# Exploring a nanobody interface with a RelE/ParE family toxin

The target is a bacterial RelE/ParE family toxin from a type II toxin-antitoxin system.

Target sequence: MRYEVVITRSAERELKSLSVAVAQRIGDRLRALANGQHPGQARRLKGSANFRLRVGDYRVIYTVEDQSRRVTILAIGHRRDVYKDR

Starting nanobody, numbered sequentially along its chain: QVQLVESGGGLVQAGGSLRLACIASGRTSSIKSMAWFRQAPGKEREFVAAILYLLGITYYGESVKGRFTISRDNAKNTVYLQMNRLKPEDTAVYFCAADVKRLRFSPNERYYNFWGQGTQVTVSS

All structures and binding outcomes here are computer predictions, not measurements.

## Round 1

What does Leu55Tyr do in the binder's CDR2 loop?

Result: It ranks lower than the starting design, so Leu55 stays. Leucine rests against target Leu15 and Ala23. Tyrosine keeps Ala23, reaches Val20 and hydrogen-bonds to the Leu18 backbone, but gives up Leu15, while binder Ile57 loses target Arg31. The new contacts apparently do not repay the lost packing.

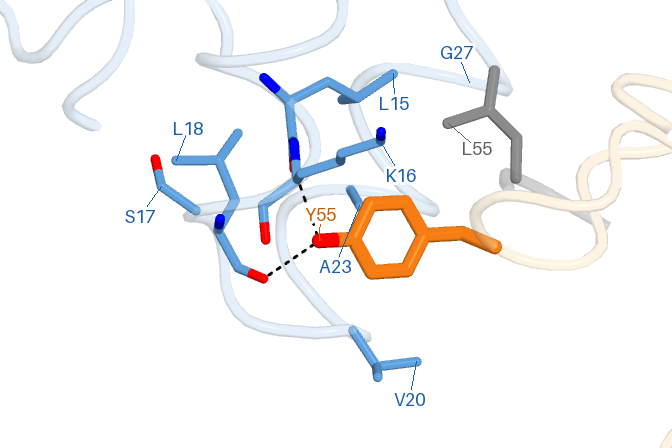
Leu55Tyr, with the old side chain in gray, the new one in orange and target residues including Leu15, Leu18, Val20 and Ala23 in blue. Dashes in these pictures mark polar contacts in a single prediction; the text counts only contacts that most of the models share.

## Round 2

How does the binder fare with Lys32Pro+Arg102His+Ser106Gly?

Result: It comes out far behind in the prediction and cannot be placed reliably on the target. Originally, Lys32 in CDR1 forms a salt bridge with target Glu12, while in CDR3 Arg102 grazes target Val6 to Thr8 and Ser106 meets target Glu4. Losing the salt bridge or altering loop flexibility could matter, but the effects cannot be separated.

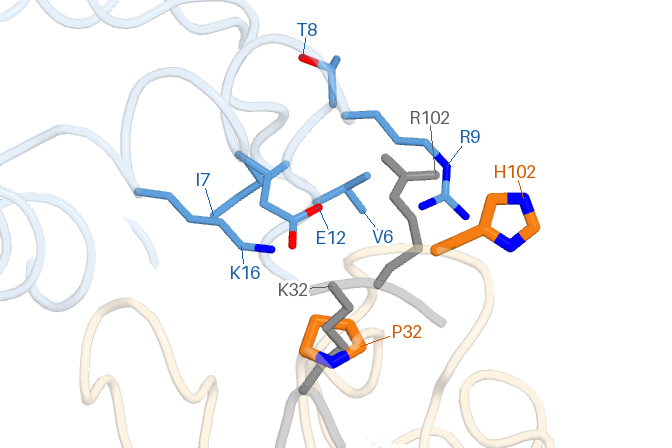
Lys32Pro and Arg102His beside target Val6 to Arg9, Glu12 and Lys16.

## Round 3

What follows from Arg104Gln in CDR3?

Result: This mutation is expected to reduce affinity sharply, and no dependable binding arrangement emerges. Arg104 lies against Val6 on a target strand, a contact that hardly explains so large an effect. Its length or positive charge may be important.

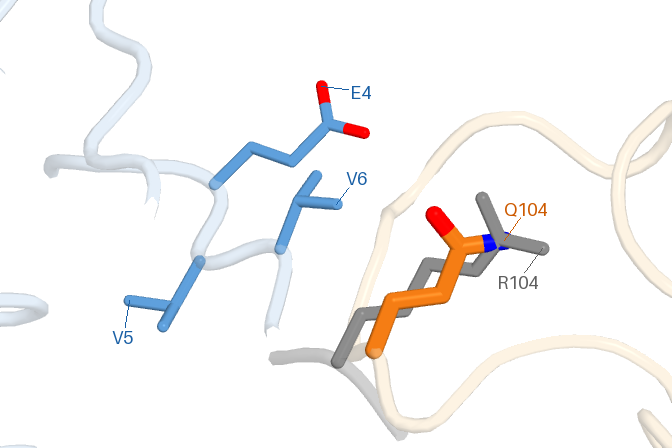
Arg104Gln with target Glu4, Val5 and Val6.

## Round 4

What happens when Tyr59Asp puts an acid in CDR2?

Result: The variant ranks lower. Tyr59 has no consistent target partner at this stage, whereas aspartate forms a salt bridge with target Arg2. The contacts do not explain the decline, though the aromatic ring may help support the binder's loops.

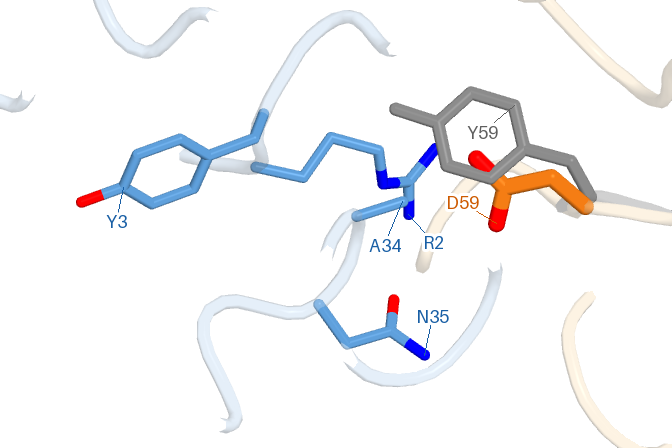
Tyr59Asp near target Arg2, Tyr3, Ala34 and Asn35.

## Round 5

Where does Leu54Val+Tyr59Ile+Arg104Tyr place the design?

Result: It falls far behind in the prediction, with its position on the target uncertain. Binder Leu54 had covered target Leu15 and Lys16, Arg104 had met target Val6, and Tyr59 had no stable contact. Replacing Arg104 may be enough, given round 3, but the other mutations could contribute.

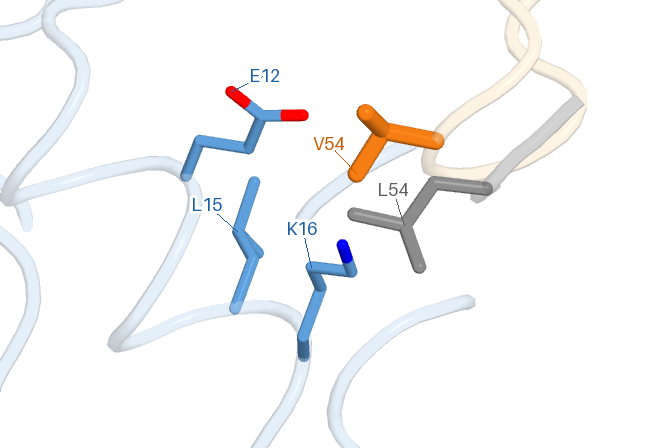
Leu54Val facing target Glu12, Leu15 and Lys16.

## Round 6

Does the extra methyl group of Ser106Thr matter in CDR3?

Result: Here it is expected to reduce affinity. Either side chain sits against target Glu4. Binder Arg104 gains a salt bridge to Glu4, while binder Lys32 loses its packing against target Glu12, which suggests an unhelpful shift across the interface.

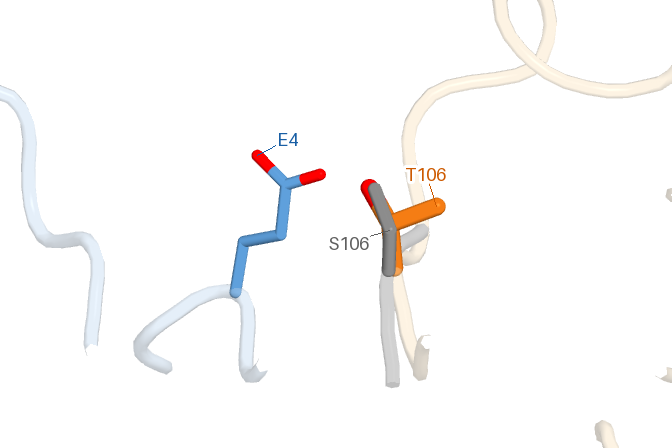
Ser106Thr next to target Glu4.

## Round 7

What is the effect of Leu55Phe+Thr58Glu+Leu103Tyr, spanning CDR2 and CDR3?

Result: The combination ranks far lower, leaving the starting sequence as the best design so far. Phe55 keeps target Leu15 and Ala23 and adds a backbone hydrogen bond to Gln24. Glu58 makes one to target Arg31, which threonine only brushed. Tyr103, like leucine, pairs with the backbone of target Ile7 and contacts Ile7 and Glu12.

Elsewhere, binder Tyr111 gains a hydrogen bond to target Arg70, and binder Lys32 loses packing against Glu12. These mostly preserved or added contacts do not account for the large drop.

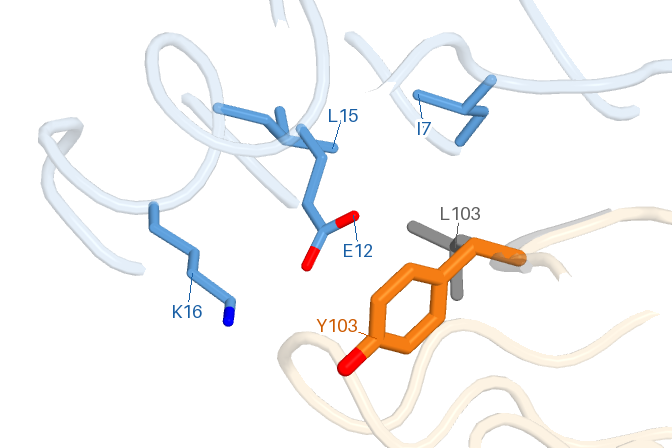
Leu103Tyr among target Ile7, Glu12, Leu15 and Lys16.

## Round 8

What comes of adding a side chain to CDR2 with Gly56Asn?

Result: It comes out ahead in the prediction and is carried forward. Glycine has no lasting target contact, while asparagine lightly touches Gln24 on a target helix. Binder Ser106 also gains a hydrogen bond to target Glu4, and binder Pro107 meets target Met1. The benefit may lie in how the whole interface settles, even though binder Arg110 approaches the similarly charged target Arg70.

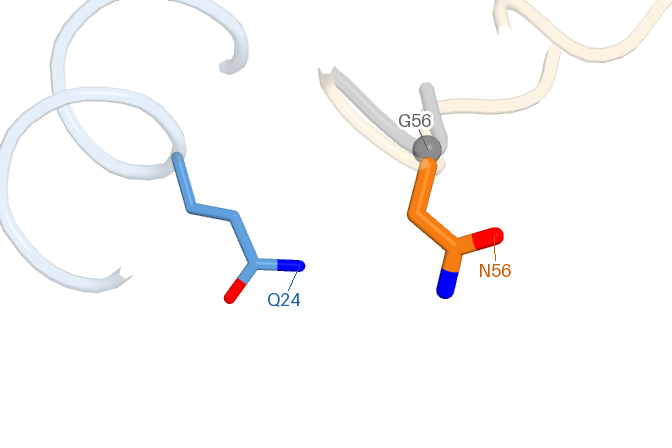
Gly56Asn beside target Gln24.

## Round 9

How does Asn56Gly+Lys101Arg+Tyr111Ser compare with the best design so far?

Result: It ranks lower and is dropped. Binder positions 56 and 101 lose their faint contacts with target Gln24 and Arg9. Ser111 keeps a hydrogen bond to target Glu4 but lacks tyrosine's packing. Despite new contacts elsewhere, binder Ile57 and Phe105 both lose target Arg31. Undoing Gly56Asn plausibly contributes, though it is not isolated here.

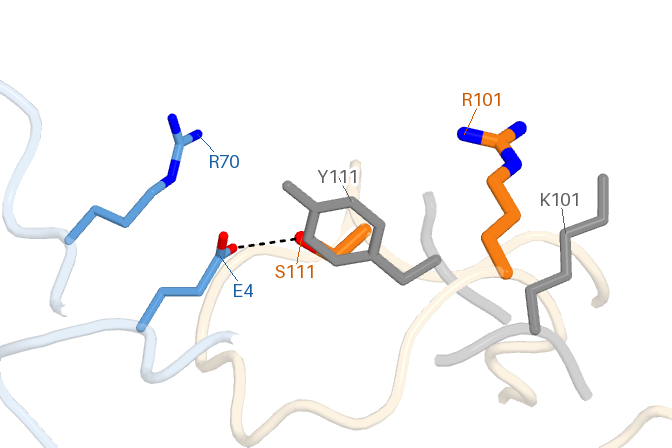
Tyr111Ser and Lys101Arg, shown with target Glu4 and Arg70.

## Round 10

Does moving a side-chain branch with Ile57Leu make a difference?

Result: The swap is expected to reduce affinity. In CDR2, isoleucine lies across Gly27 and Arg31 on the target helix, while leucine retains only Gly27. The hydrogen bond from binder Ser106 to target Glu4 also disappears. Branching close to the backbone may fit this surface better.

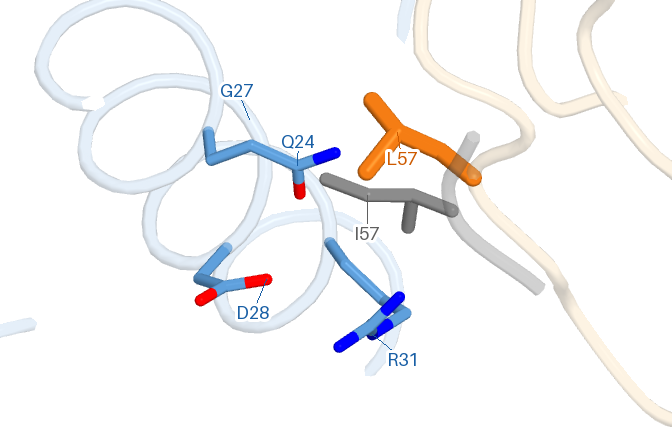
Ile57Leu against target Gln24, Gly27, Asp28 and Arg31.

## Round 11

How does the design respond to Phe105Ala in CDR3?

Result: It comes out behind in the prediction. Alanine preserves the backbone hydrogen bond with target Val5 but loses the ring's packing against Val5, Leu30, Arg31 and Ala34. A methyl group is probably too small to fill this largely nonpolar patch between strand and helix.

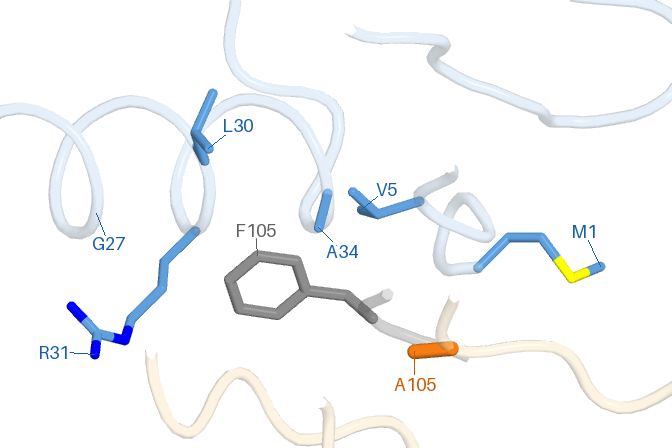
Phe105Ala amid target Met1, Val5, Leu30, Arg31 and Ala34.

## Round 12

What does trimming a CDR3 side chain with Lys101Ala do?

Result: The ranking is about the same, and Lys101 stays. Both residues only skim target Arg9, so the long charged side chain seems to contribute little. Binder Pro107 loses contact with target Met1 at no evident cost.

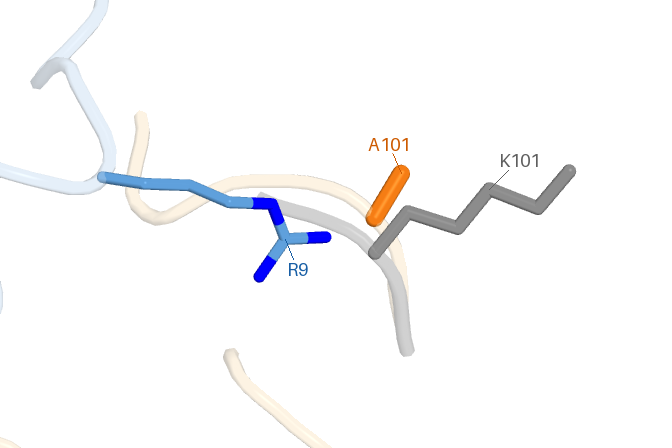
Lys101Ala near target Arg9.

## Round 13

What happens when Thr58Ser removes a methyl group from CDR2?

Result: It is expected to enhance affinity, and joins Asn56 in the best design so far. Both residues make a backbone hydrogen bond to target Arg31, but neighboring binder Ile57 now also reaches target Gln24. The smaller side chain may let the loop settle more comfortably on the helix.

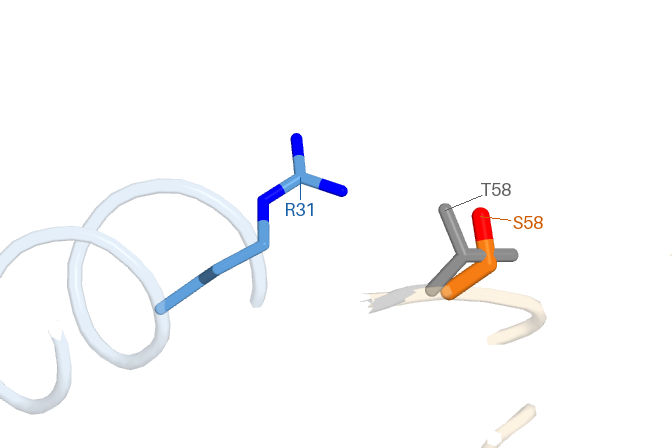
Thr58Ser alongside target Arg31.

## Round 14

How does Lys32Asn+Ile57Arg+Ser106Asn fare?

Result: It ranks far lower, with no trustworthy placement on the target. Beforehand, binder Lys32 pairs with target Glu12, Ile57 contacts target Gln24, Gly27, Asp28 and Arg31, and Ser106 touches target Glu4. Removing the salt bridge and crowding a positive charge beside Arg31 are both plausible causes, but neither is tested alone.

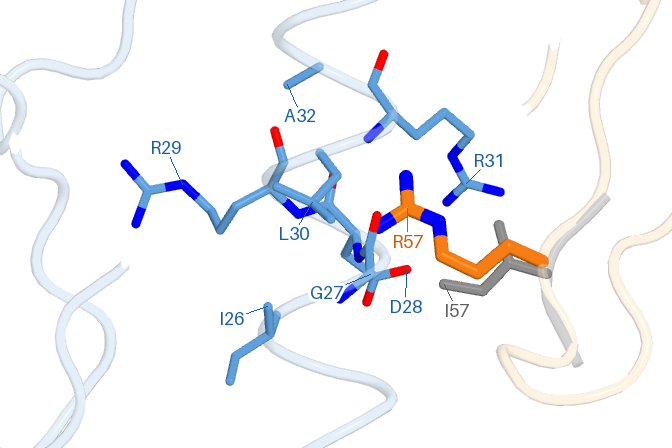
Ile57Arg, with the variant laid onto the earlier design's pose, beside target Ile26 to Ala32.

## Round 15

What does Ser106Thr do now that the binder carries Asn56 and Ser58?

Result: It comes out roughly level in the prediction and is not adopted. Threonine rests against target Glu4 as serine does, while binder Tyr111 loses its hydrogen bond to that residue. The same mutation ranks lower in round 6, so its effect appears to depend on the surrounding sequence.

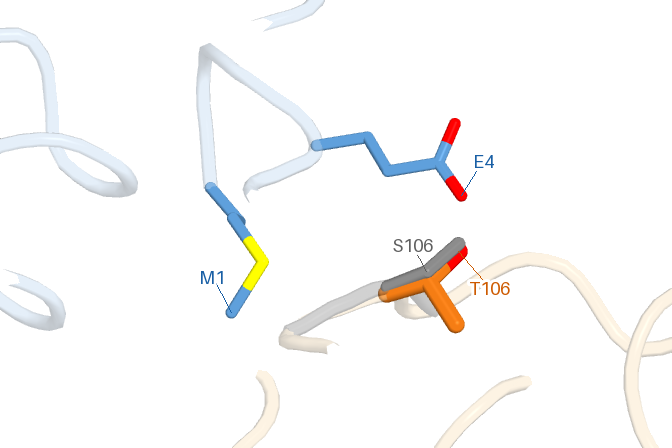
Ser106Thr with target Met1 and Glu4.

## Round 16

Where does Ile57Thr+Ser106Thr+Pro107Thr leave the binder?

Result: It ranks higher, and all three mutations are kept. Thr57 holds target Gly27 and Arg31 but gives up packing against Gln24 and Asp28, while binder Asn56 gains a hydrogen bond to Gln24. Thr106 adds a hydrogen bond to target Glu4, and Thr107 keeps proline's contact with target Met1. Binder Leu55 loses target Ala23.

Threonine branches like isoleucine but is smaller and more polar, which may suit the helix surface. Still, no single mutation can take the credit.

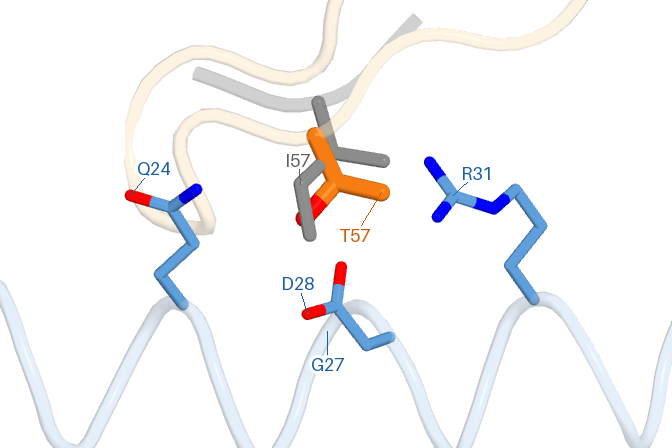
Ile57Thr facing target Gln24, Gly27, Asp28 and Arg31.

## Round 17

What if Thr106Ser restores the original residue?

Result: Predicted affinity is essentially unchanged, and Thr106 stays. Serine makes the same hydrogen bond and packing contact with target Glu4. The previous gain therefore probably comes from Ile57Thr, Pro107Thr or both.

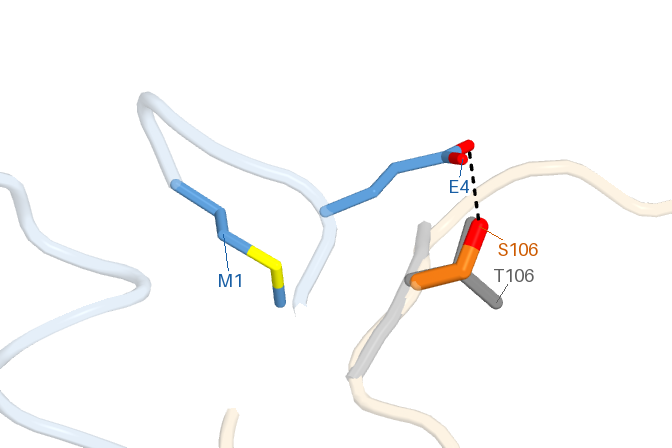
Thr106Ser near target Met1 and Glu4.

## Round 18

Does removing a CDR3 hydroxyl with Tyr111Phe matter?

Result: The variant ranks about level, so Tyr111 is retained. Phenylalanine loses the hydrogen bonds to target Glu4 and Arg70 but still leans on Glu4. Those bonds seem to add little, perhaps because water can satisfy the same groups.

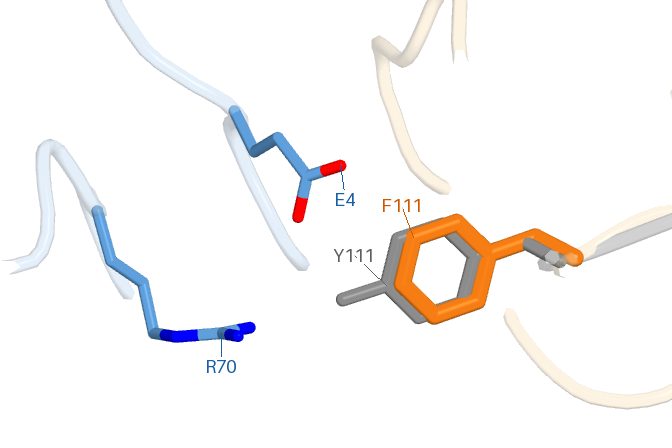
Tyr111Phe beside target Glu4 and Arg70.

## Round 19

What is the effect of Arg102Val+Tyr111His+Tyr112Phe in CDR3?

Result: The prediction is close to a tie, and the mutations are not kept. Val102 removes a positive charge near target Arg9 and just brushes Val6. His111 loses tyrosine's hydrogen bonds and scarcely reaches target Glu4, while position 112 has no regular partner either way. Binder Arg104 gains a salt bridge to Glu4 as Thr106 loses its hydrogen bond there, and binder Lys32 loses packing against target Glu12. Gains and losses may cancel.

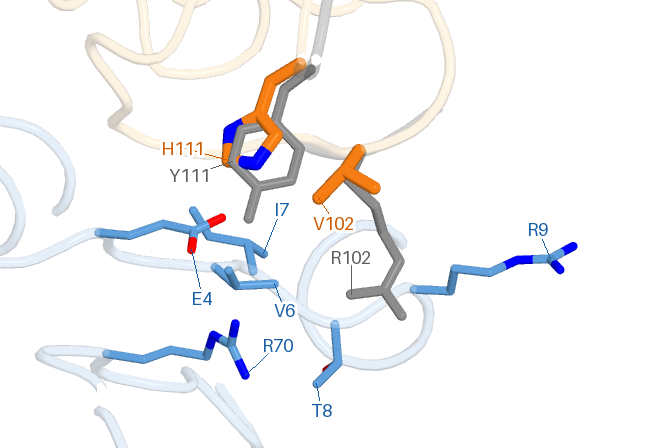
Arg102Val and Tyr111His with target Glu4, Val6, Arg9 and Arg70.

## Which design ranks highest overall?

The round 16 design, Gly56Asn+Ile57Thr+Thr58Ser+Ser106Thr+Pro107Thr, is the overall best and comes out far ahead of the starting nanobody in the prediction.

Final sequence: QVQLVESGGGLVQAGGSLRLACIASGRTSSIKSMAWFRQAPGKEREFVAAILYLLNTSYYGESVKGRFTISRDNAKNTVYLQMNRLKPEDTAVYFCAADVKRLRFTTNERYYNFWGQGTQVTVSS

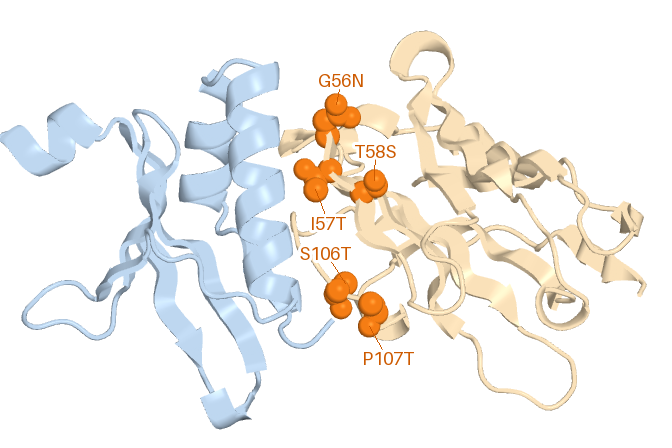
The whole final complex, with the target in pale blue, the binder in pale orange and side chains that differ from the start as orange spheres.

## What does this target want from a binder?

The predictions favor a CDR3 that runs along the target strand, with binder Leu103 and Phe105 making backbone hydrogen bonds to target Ile7 and Val5. A large hydrophobic ring at 105 is preferred over alanine, and arginine at 104 is strongly preferred over glutamine. Near target Glu4, either serine or threonine serves at binder position 106 in the final design, as does either tyrosine or phenylalanine at 111. Position 101 tolerates alanine.

Against the target helices, they favor compact CDR2 side chains: leucine at 55 on target Leu15, asparagine at 56 toward Gln24, and serine at 58 by Arg31. Position 57 appears to suit a residue branched near the backbone, although threonine's benefit is not separated from that of Thr107. Binder Lys32, paired with target Glu12, and the nonpolar Leu54 and Leu103 are sensible to keep, but are only tested in combinations.

The predictions argue against replacing binder Arg104, stripping the ring from Phe105, or placing an aromatic residue at 55, leucine at 57 or aspartate at 59. An added hydrogen bond or salt bridge does not by itself ensure higher predicted affinity. The favored changes are modest ones that preserve the strand pairing and the hydrophobic center of the interface.